Engineer: The target is the bacterial sulfur carrier protein ThiS: MSSPERITVDVNGRPVEVPPGAPVPDVLHAAGIPADRKGIAVALDGAVVPRSQWAETQVDPGAVLEVVTATQGG
The starting antibody Fv, numbered sequentially along each chain, is: VH: EVQLVESGGGLVQPGRSLRLSCAASGFILSGSVMHWVRQAPGKGLEWVSGIVVRFGLTDYADSVKGRFTISRDNAKNSLYLQMNSLRAEDTALYYCAKLTEGPDPDDVFIEYWGQGTLVTVSS VL: DIQMTQSPSSLSASVGDRVTITCRASQSFDDDVNWFQHKPGKAPKLLIYGTSNLQSGVPSRFSGSGSGTDFTLTISSLQPEDFATYYCQQEEDILHYTFGQGTKLEIK

The two are predicted to dock like this:
Amino acid sequence: MSSPERITVDVNGRPVEVPPGAPVPDVLHAAGIPADRKGIAVALDGAVVPRSQWAETQVDPGAVLEVVTATQGG
Amino acid sequence: EVQLVESGGGLVQPGRSLRLSCAASGFILSGSVMHWVRQAPGKGLEWVSGIVVRFGLTDYADSVKGRFTISRDNAKNSLYLQMNSLRAEDTALYYCAKLTEGPDPDDVFIEYWGQGTLVTVSS
Amino acid sequence: DIQMTQSPSSLSASVGDRVTITCRASQSFDDDVNWFQHKPGKAPKLLIYGTSNLQSGVPSRFSGSGSGTDFTLTISSLQPEDFATYYCQQEEDILHYTFGQGTKLEIK
């Protein structure tokens, strides 16, 4: 049984499948990252997406989403 | 111990450029999230810019976007702020600051600050 | 653009007084608020993180509370060393912060 068309995006080096035009929070959810997660920043294709713009920022096929934390200190 | 020492401030005419430096010691800059924060005379603190040093991911306050560039040199363990097209309202004491993770990974905050370097933009 | 509005802008109080400073965010991200103390000639000092967590080395007379868009810093019994300017700060994300305009606390 075929599913509706989905696109593949990369989240922190791992493929994630989401509907076309998925906003950032939906991509995070599909990757197992709560949309209310604190202490992170998100970049789409190398450019930071401020949290205030997540809900209105859609991903294209083959997009690269980077979710980064402050715990990479040392 | 963590230490941050800003330098490069001074008197500069409007429309000119200035580069601030922040020498970091007691930690490896490339593993950190760093910020610039400023305070104009008689005014409050204003966040200016941040960088996830390892990945070069940056963001800026609307008031400086397009004019200021945050950057780093990991070999020198140093953070920079390139300030172009300076305006009188950019006059401020500029702090370099380091983000720290609290006991819970979701709790992060700006904990370490330098002494600041004064930038005066005046004709 | 996100704004943090502190109230009051300035306050005169006596040693021993209970002081309350409030902070309102123009938008809520379900994020917590941090509080800083800033004295002339010194770097800002973190007092409270995550709305209500006391930073190490900060006296227990400081406390924080709030949720949504409304947050409060309380000093239960004002001491001479507490005269300073206080700032709330909202984290949009680890790359973007907003400070309130500050509340100046002066000795009466």

Analyst: All the structures and binding effects here are computer predictions, not measurements.

Engineer: What happens with heavy Asp106→Ile in CDR-H3 and light Ile94→Val in CDR-L3?

Analyst: Predicted binding is much weaker, so the starting design remains the incumbent. There, heavy Asp106 forms a salt bridge with target Arg37, while light Ile94 lies against target Gly39, Ile40, Ala41, Val68 and Thr69. Isoleucine cannot form that bridge and valine fills less space, but with no reliable pose for the variant, either explanation is a guess.

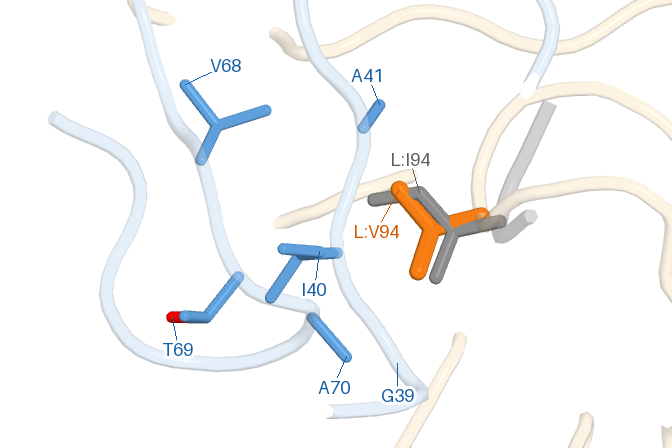
Light Ile94→Val near target Gly39, Ile40, Ala41 and Val68, with the old side chain gray, the new one orange and target residues blue. In every panel, a dashed line is a polar contact in that particular model; the text follows the consensus of the predictions, so the two can differ.

Engineer: How about heavy Phe55→Tyr in CDR-H2 with light Asp93→Glu in CDR-L3?

Analyst: This variant is predicted to bind far worse. Heavy Tyr55 still touches target Val68 and Gln72, and light Glu93 keeps the hydrogen bond to target Arg51's backbone while reaching Pro50. Next door, however, light Glu92 trades its side-chain hydrogen bonds to target Ser52 and the Arg51 backbone for a salt bridge with Arg51. The longer neighbour may disturb a precise arrangement.

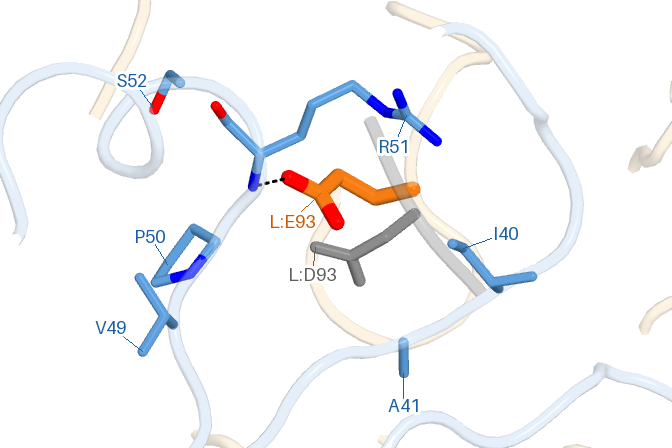
Light Asp93→Glu near target Pro50, Arg51 and Ser52.

Engineer: And heavy Asp106→Gln with light Ile94→Leu?

Analyst: Predicted binding is stronger, and this becomes the incumbent. Heavy Gln106 gives up the salt bridge but rests against target Arg37 and Lys38, hydrogen-bonding to the latter's backbone. Light Leu94 keeps isoleucine's contacts, including a backbone hydrogen bond with target Ile40, and adds Ala70. Branching farther from the backbone may suit this largely nonpolar patch, though either replacement could account for the gain.

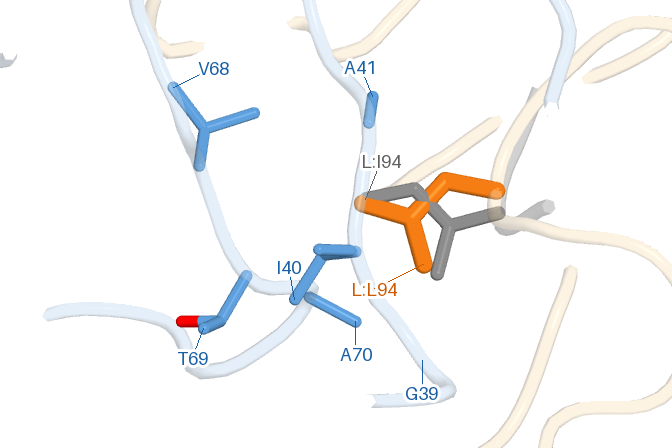
Light Ile94→Leu among target Gly39, Ile40, Ala41, Val68, Thr69 and Ala70.

Engineer: What do heavy Leu57→Lys in CDR-H2 and heavy Leu99→Val in CDR-H3 do?

Analyst: They make predicted binding much weaker, so the incumbent stays. Heavy Lys57 forms a salt bridge with target Glu66 but loses leucine's packing on the Ala43 and Val48 side chains. Heavy Val99 loses a glancing contact with target Ala70, and heavy Val52 and light Leu94 both leave target Val68. The lost packing may outweigh the new charge pair.

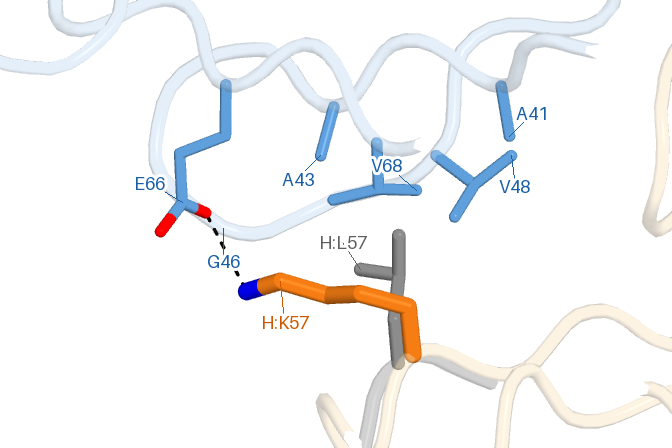
Heavy Leu57→Lys near target Ala43, Val48, Glu66 and Val68.

Engineer: Suppose CDR-H2 takes heavy Gly56→Ser and heavy Asp59→Gly.

Analyst: That variant is predicted to bind better and takes over as the incumbent. Heavy position 56 has no lasting target contact either way, and heavy Gly59 gives up aspartate's contact with target Val48. Elsewhere, heavy Leu57 reaches target Val68 and light Asp31 gains a hydrogen bond to target Lys38, while a few other contacts go. Removing a charge beside a hydrophobic valine may help, but the contacts offer no clear explanation.

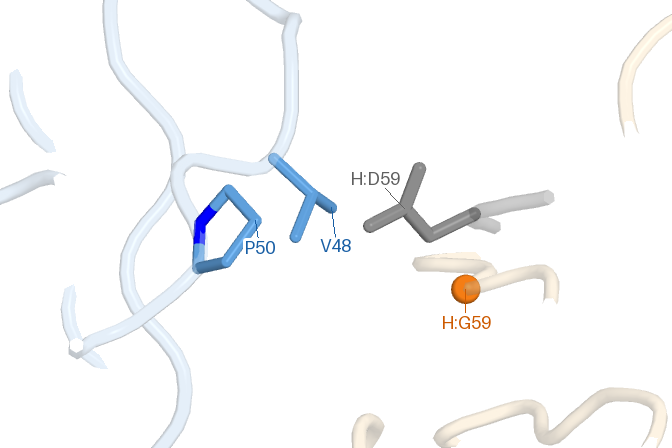
Heavy Asp59→Gly near target Val48 and Pro50.

Engineer: What about heavy Ser32→Asp in CDR-H1 and light Leu95→His in CDR-L3?

Analyst: Predicted binding becomes far weaker, and neither is kept. In the incumbent, heavy Ser32 makes no consistent target contact, while light Leu95 sits against target Ala41 and Val48. A polar ring may fit poorly on that hydrophobic surface, but the variant has no dependable pose to check.

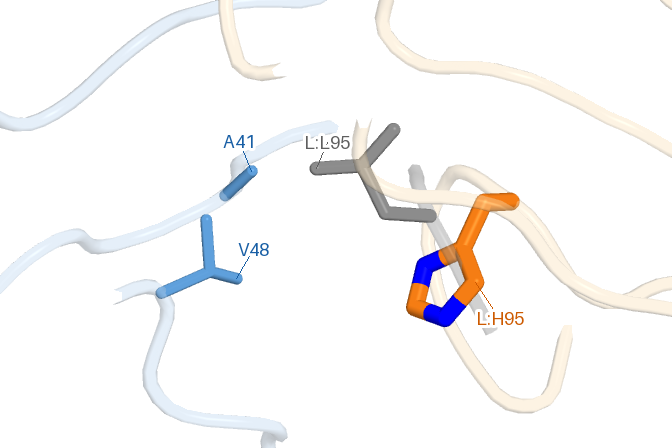
Light Leu95→His beside target Ala41 and Val48.

Engineer: How does heavy Ile28→Phe in CDR-H1 fare with heavy Thr58→Val in CDR-H2?

Analyst: Predicted binding is essentially unchanged, and the incumbent stays. Heavy position 28 has no persistent target contact with either residue, and heavy position 58 only grazes target Val48 before and after. Extra hydrophobicity probably offers little where there is so little to touch.

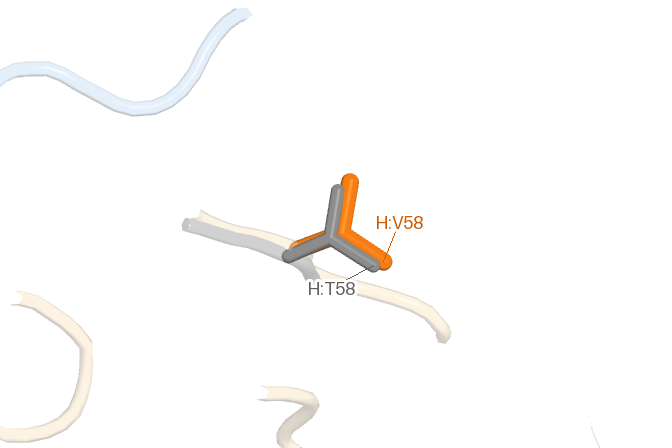
Heavy Thr58→Val, with no target residue near enough to be drawn.

Engineer: What if heavy Leu57→Lys comes with light Asp30→Asn in CDR-L1?

Analyst: The pair is predicted to bind better, making this the incumbent. Heavy Lys57 again bridges to target Glu66, but now keeps the packing on Ala43 and Val48, losing only Val68. Light Asn30 swaps a hydrogen bond with target Lys38 for one to the backbone of Asp36, an acidic residue that a neutral amide may approach more easily. Heavy Asp107 also gains a salt bridge with target Lys38.

Engineer: Why does the same lysine appear in such different outcomes?

Analyst: Both the accompanying replacement and the nearby heavy positions 56 and 59 differ, so the cause isn't isolated. A plausible reading is that lysine helps when its carbon chain stays packed while its tip reaches the acid.

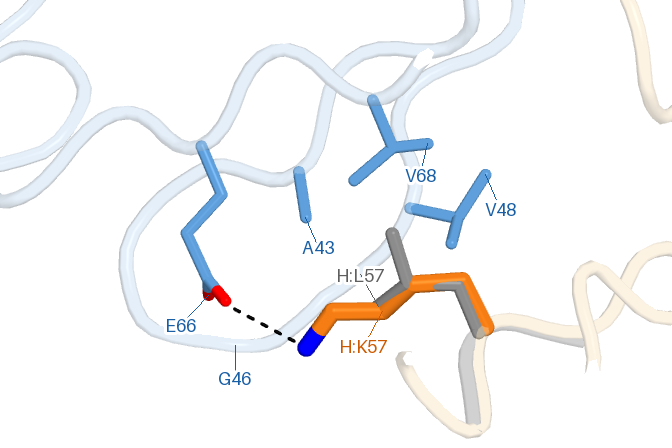
Heavy Leu57→Lys beside target Ala43, Val48, Glu66 and Val68.

Engineer: What comes of heavy Val33→Ile in CDR-H1 with light Asn30→Gly?

Analyst: Predicted binding is weaker, so both are dropped. Heavy Ile33 touches target Ala70 just as valine does. Light Gly30 has no side chain to hold target Asp36, and light Glu92 loses its backbone's hydrogen bond to target Arg51. The missing amide is a likely contributor.

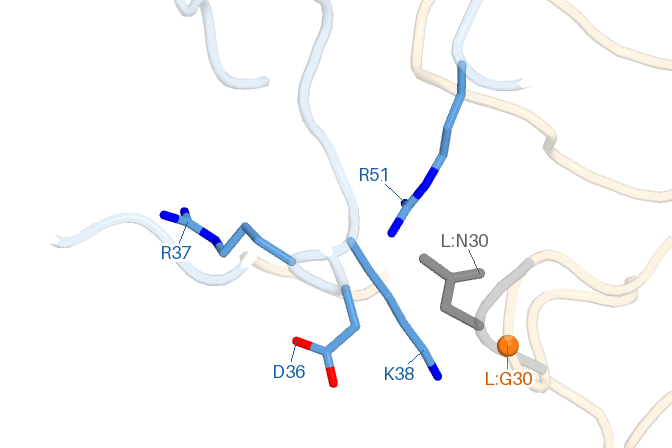
Light Asn30→Gly near target Asp36, Arg37, Lys38 and Arg51.

Engineer: And heavy Gly31→Pro in CDR-H1 with light Asp32→Lys in CDR-L1?

Analyst: This one is predicted to bind much worse. In the incumbent, heavy Gly31 just brushes target Ala70, and light Asp32 lies against target Lys38. Reversing that charge could cause repulsion, and proline could strain the heavy loop. No trustworthy pose emerges to distinguish these ideas.

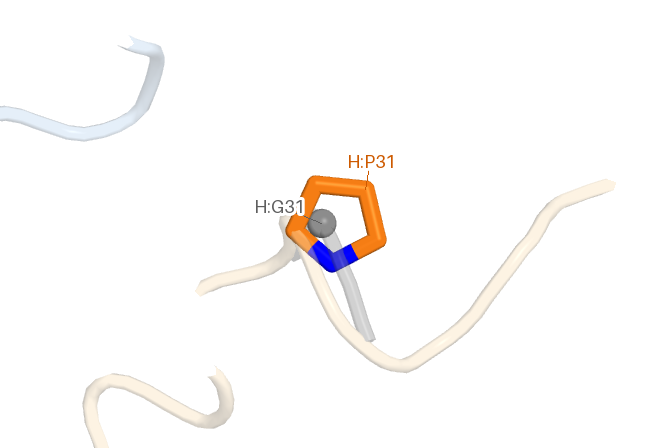
Heavy Gly31→Pro laid onto the incumbent's pose, with no target residue close enough to be drawn.

Engineer: How about heavy Arg54→Pro in CDR-H2 and light Glu92→Phe in CDR-L3?

Analyst: Predicted binding is far weaker than the incumbent's. Heavy Pro54 touches target Thr71, where arginine only skims Gln72. Light Phe92 still leans on target Arg51 but loses all of glutamate's hydrogen bonds to Arg51 and Ser52, and light Asn30 leaves target Asp36. That helical stretch of the target seems to need a hydrogen-bond acceptor, which a phenyl ring can't supply.

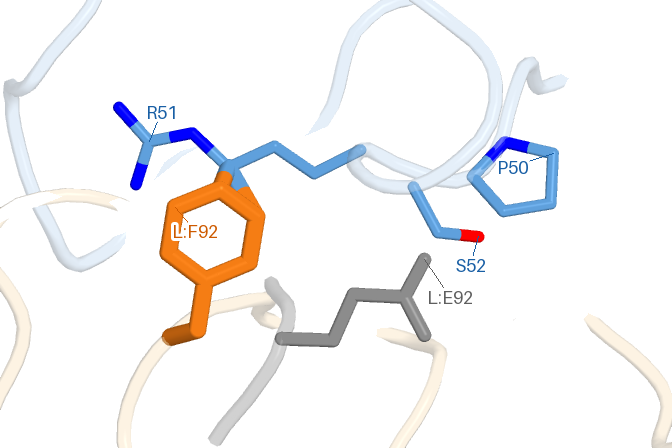
Light Glu92→Phe beside target Pro50, Arg51 and Ser52.

Engineer: What happens with heavy Lys57→Met and light Leu94→Lys?

Analyst: Together they are predicted to bind much worse. Heavy Met57 packs more broadly, adding target Ala41, Val42 and Val68, but gives up the Glu66 salt bridge. Light Lys94 keeps the backbone bond with target Ile40, hydrogen-bonds to Gly39 and touches Val68, yet leaves Thr69 and Ala70. Placing a charge in this nonpolar patch may cost more than a hydrogen bond repays.

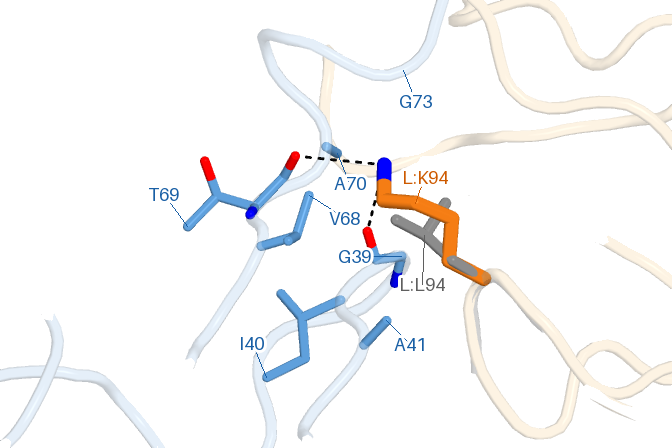
Light Leu94→Lys among target Gly39, Ile40, Val68, Thr69 and Ala70.

Engineer: What about light Glu92→Gln with light Leu95→Tyr?

Analyst: Again, predicted binding is much weaker. Light Gln92 retains only its backbone's hydrogen bond to target Arg51, and light Tyr95 touches target Val48 but no longer Ala41. The whole pose shifts, with heavy Arg54 displacing heavy Lys57 as the partner of target Glu66. The lost charge or the bulkier ring could each unseat CDR-L3.

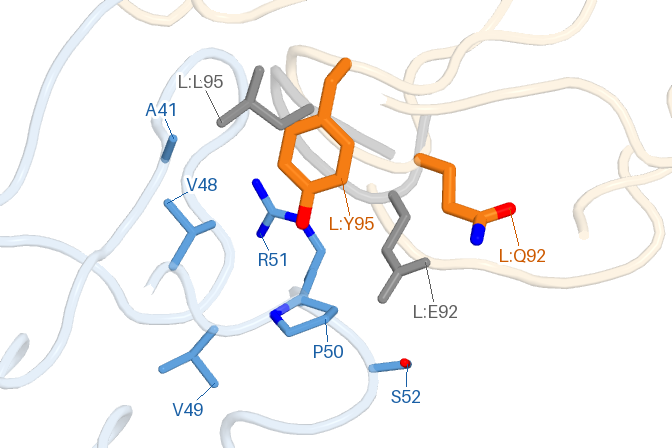
Light Glu92→Gln and light Leu95→Tyr near target Ala41, Val48, Arg51 and Ser52.

Engineer: And light Asp32→Ala with light Leu94→Ser?

Analyst: The variant is predicted to bind far worse and has no convincing pose. Alanine removes the acid beside target Lys38, and serine is probably too small and polar to replace leucine against target Gly39, Ile40, Thr69 and Ala70. Either could be responsible.

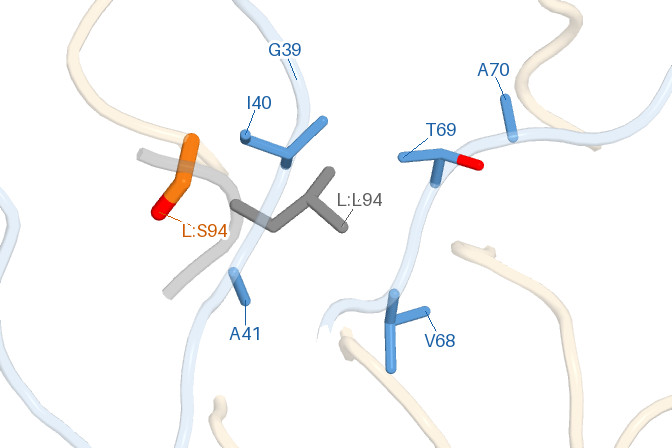
Light Leu94→Ser near target Gly39, Ile40, Thr69 and Ala70.

Engineer: What do light Phe29→Tyr and light Asn30→Phe do in CDR-L1?

Analyst: They give weaker predicted binding, and the incumbent stays. Light Tyr29 keeps phenylalanine's contacts with target Arg51 and Ser52. Light Phe30 spreads across target Asp36, Arg37, Lys38 and Arg51 but loses the hydrogen bond to Asp36, while light Asp32 replaces heavy Asp107 in the Lys38 salt bridge. On such a charged surface, broader hydrophobic contact may be worth less than a well-placed amide.

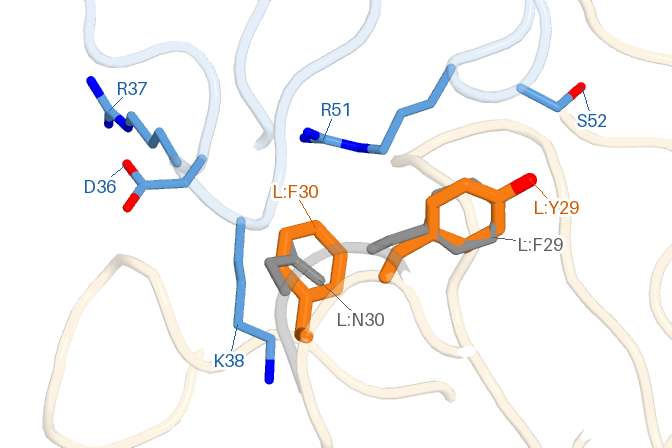
Light Phe29→Tyr and light Asn30→Phe near target Asp36, Arg37, Lys38, Arg51 and Ser52.

Engineer: How do heavy Gly31→Ser in CDR-H1 and heavy Glu101→Ile in CDR-H3 fare?

Analyst: That variant is predicted to bind worse. Heavy Ser31 grazes target Gly73 and Gly74 instead of Ala70. Heavy Ile101 rests on target Ala70 and Thr71 but cannot make glutamate's hydrogen bond to Thr71, and light Asn30 loses target Asp36. Those missing polar contacts may explain the drop.

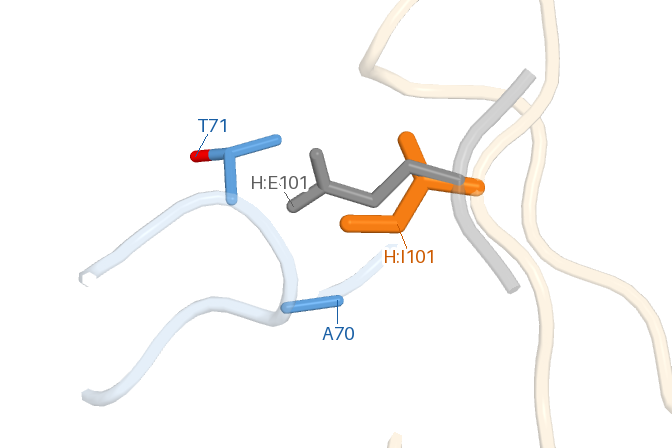
Heavy Glu101→Ile beside target Ala70 and Thr71.

Engineer: Which design is best overall?

Analyst: The incumbent, which carries heavy Gly56→Ser, Leu57→Lys, Asp59→Gly and Asp106→Gln, plus light Asp30→Asn and Ile94→Leu. It is predicted to bind far better than the start, with a confidently modelled interface. Its sequence is: VH: EVQLVESGGGLVQPGRSLRLSCAASGFILSGSVMHWVRQAPGKGLEWVSGIVVRFSKTGYADSVKGRFTISRDNAKNSLYLQMNSLRAEDTALYYCAKLTEGPDPQDVFIEYWGQGTLVTVSS VL: DIQMTQSPSSLSASVGDRVTITCRASQSFNDDVNWFQHKPGKAPKLLIYGTSNLQSGVPSRFSGSGSGTDFTLTISSLQPEDFATYYCQQEEDLLHYTFGQGTKLEIK

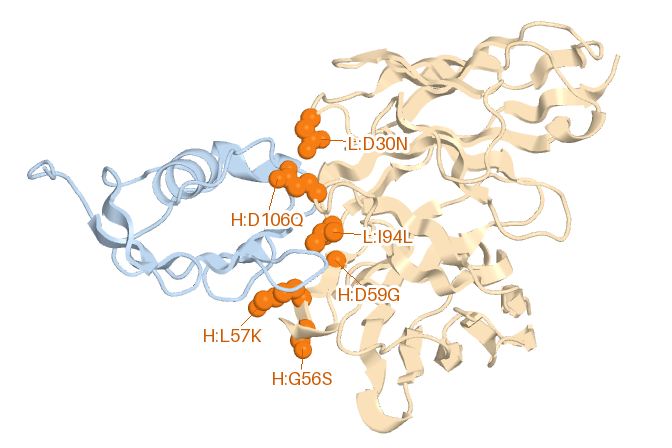
The whole final complex, with the target pale blue, the binder pale orange and side chains that differ from the start as orange spheres.

Engineer: So what does this target want from a binder?

Analyst: The predictions favor a hydrophobic centre ringed by specific polar contacts, though paired replacements leave individual credit uncertain. At the centre, they favor leucine at light 94, backbone-bonded to target Ile40, and at light 95, against target Ala41 and Val48. Heavy Val52 and Phe55 cover target Val68, and heavy Lys57 fits when it both packs and reaches target Glu66.

Around that, they favor light Glu92 and Asp93 hydrogen-bonding at target Arg51 and Ser52, with light Phe29 packed alongside, and heavy Glu101 bonding to target Thr71. The target's Asp36 to Lys38 loop suits amides at light 30 and heavy 106, with acids at light 32 and heavy 107 beside target Lys38.

The predictions argue against small, polar or charged residues at light 94, rings at light 95, removing the acid at light 32 or 92, and trading the surrounding hydrogen bonds for hydrophobic bulk.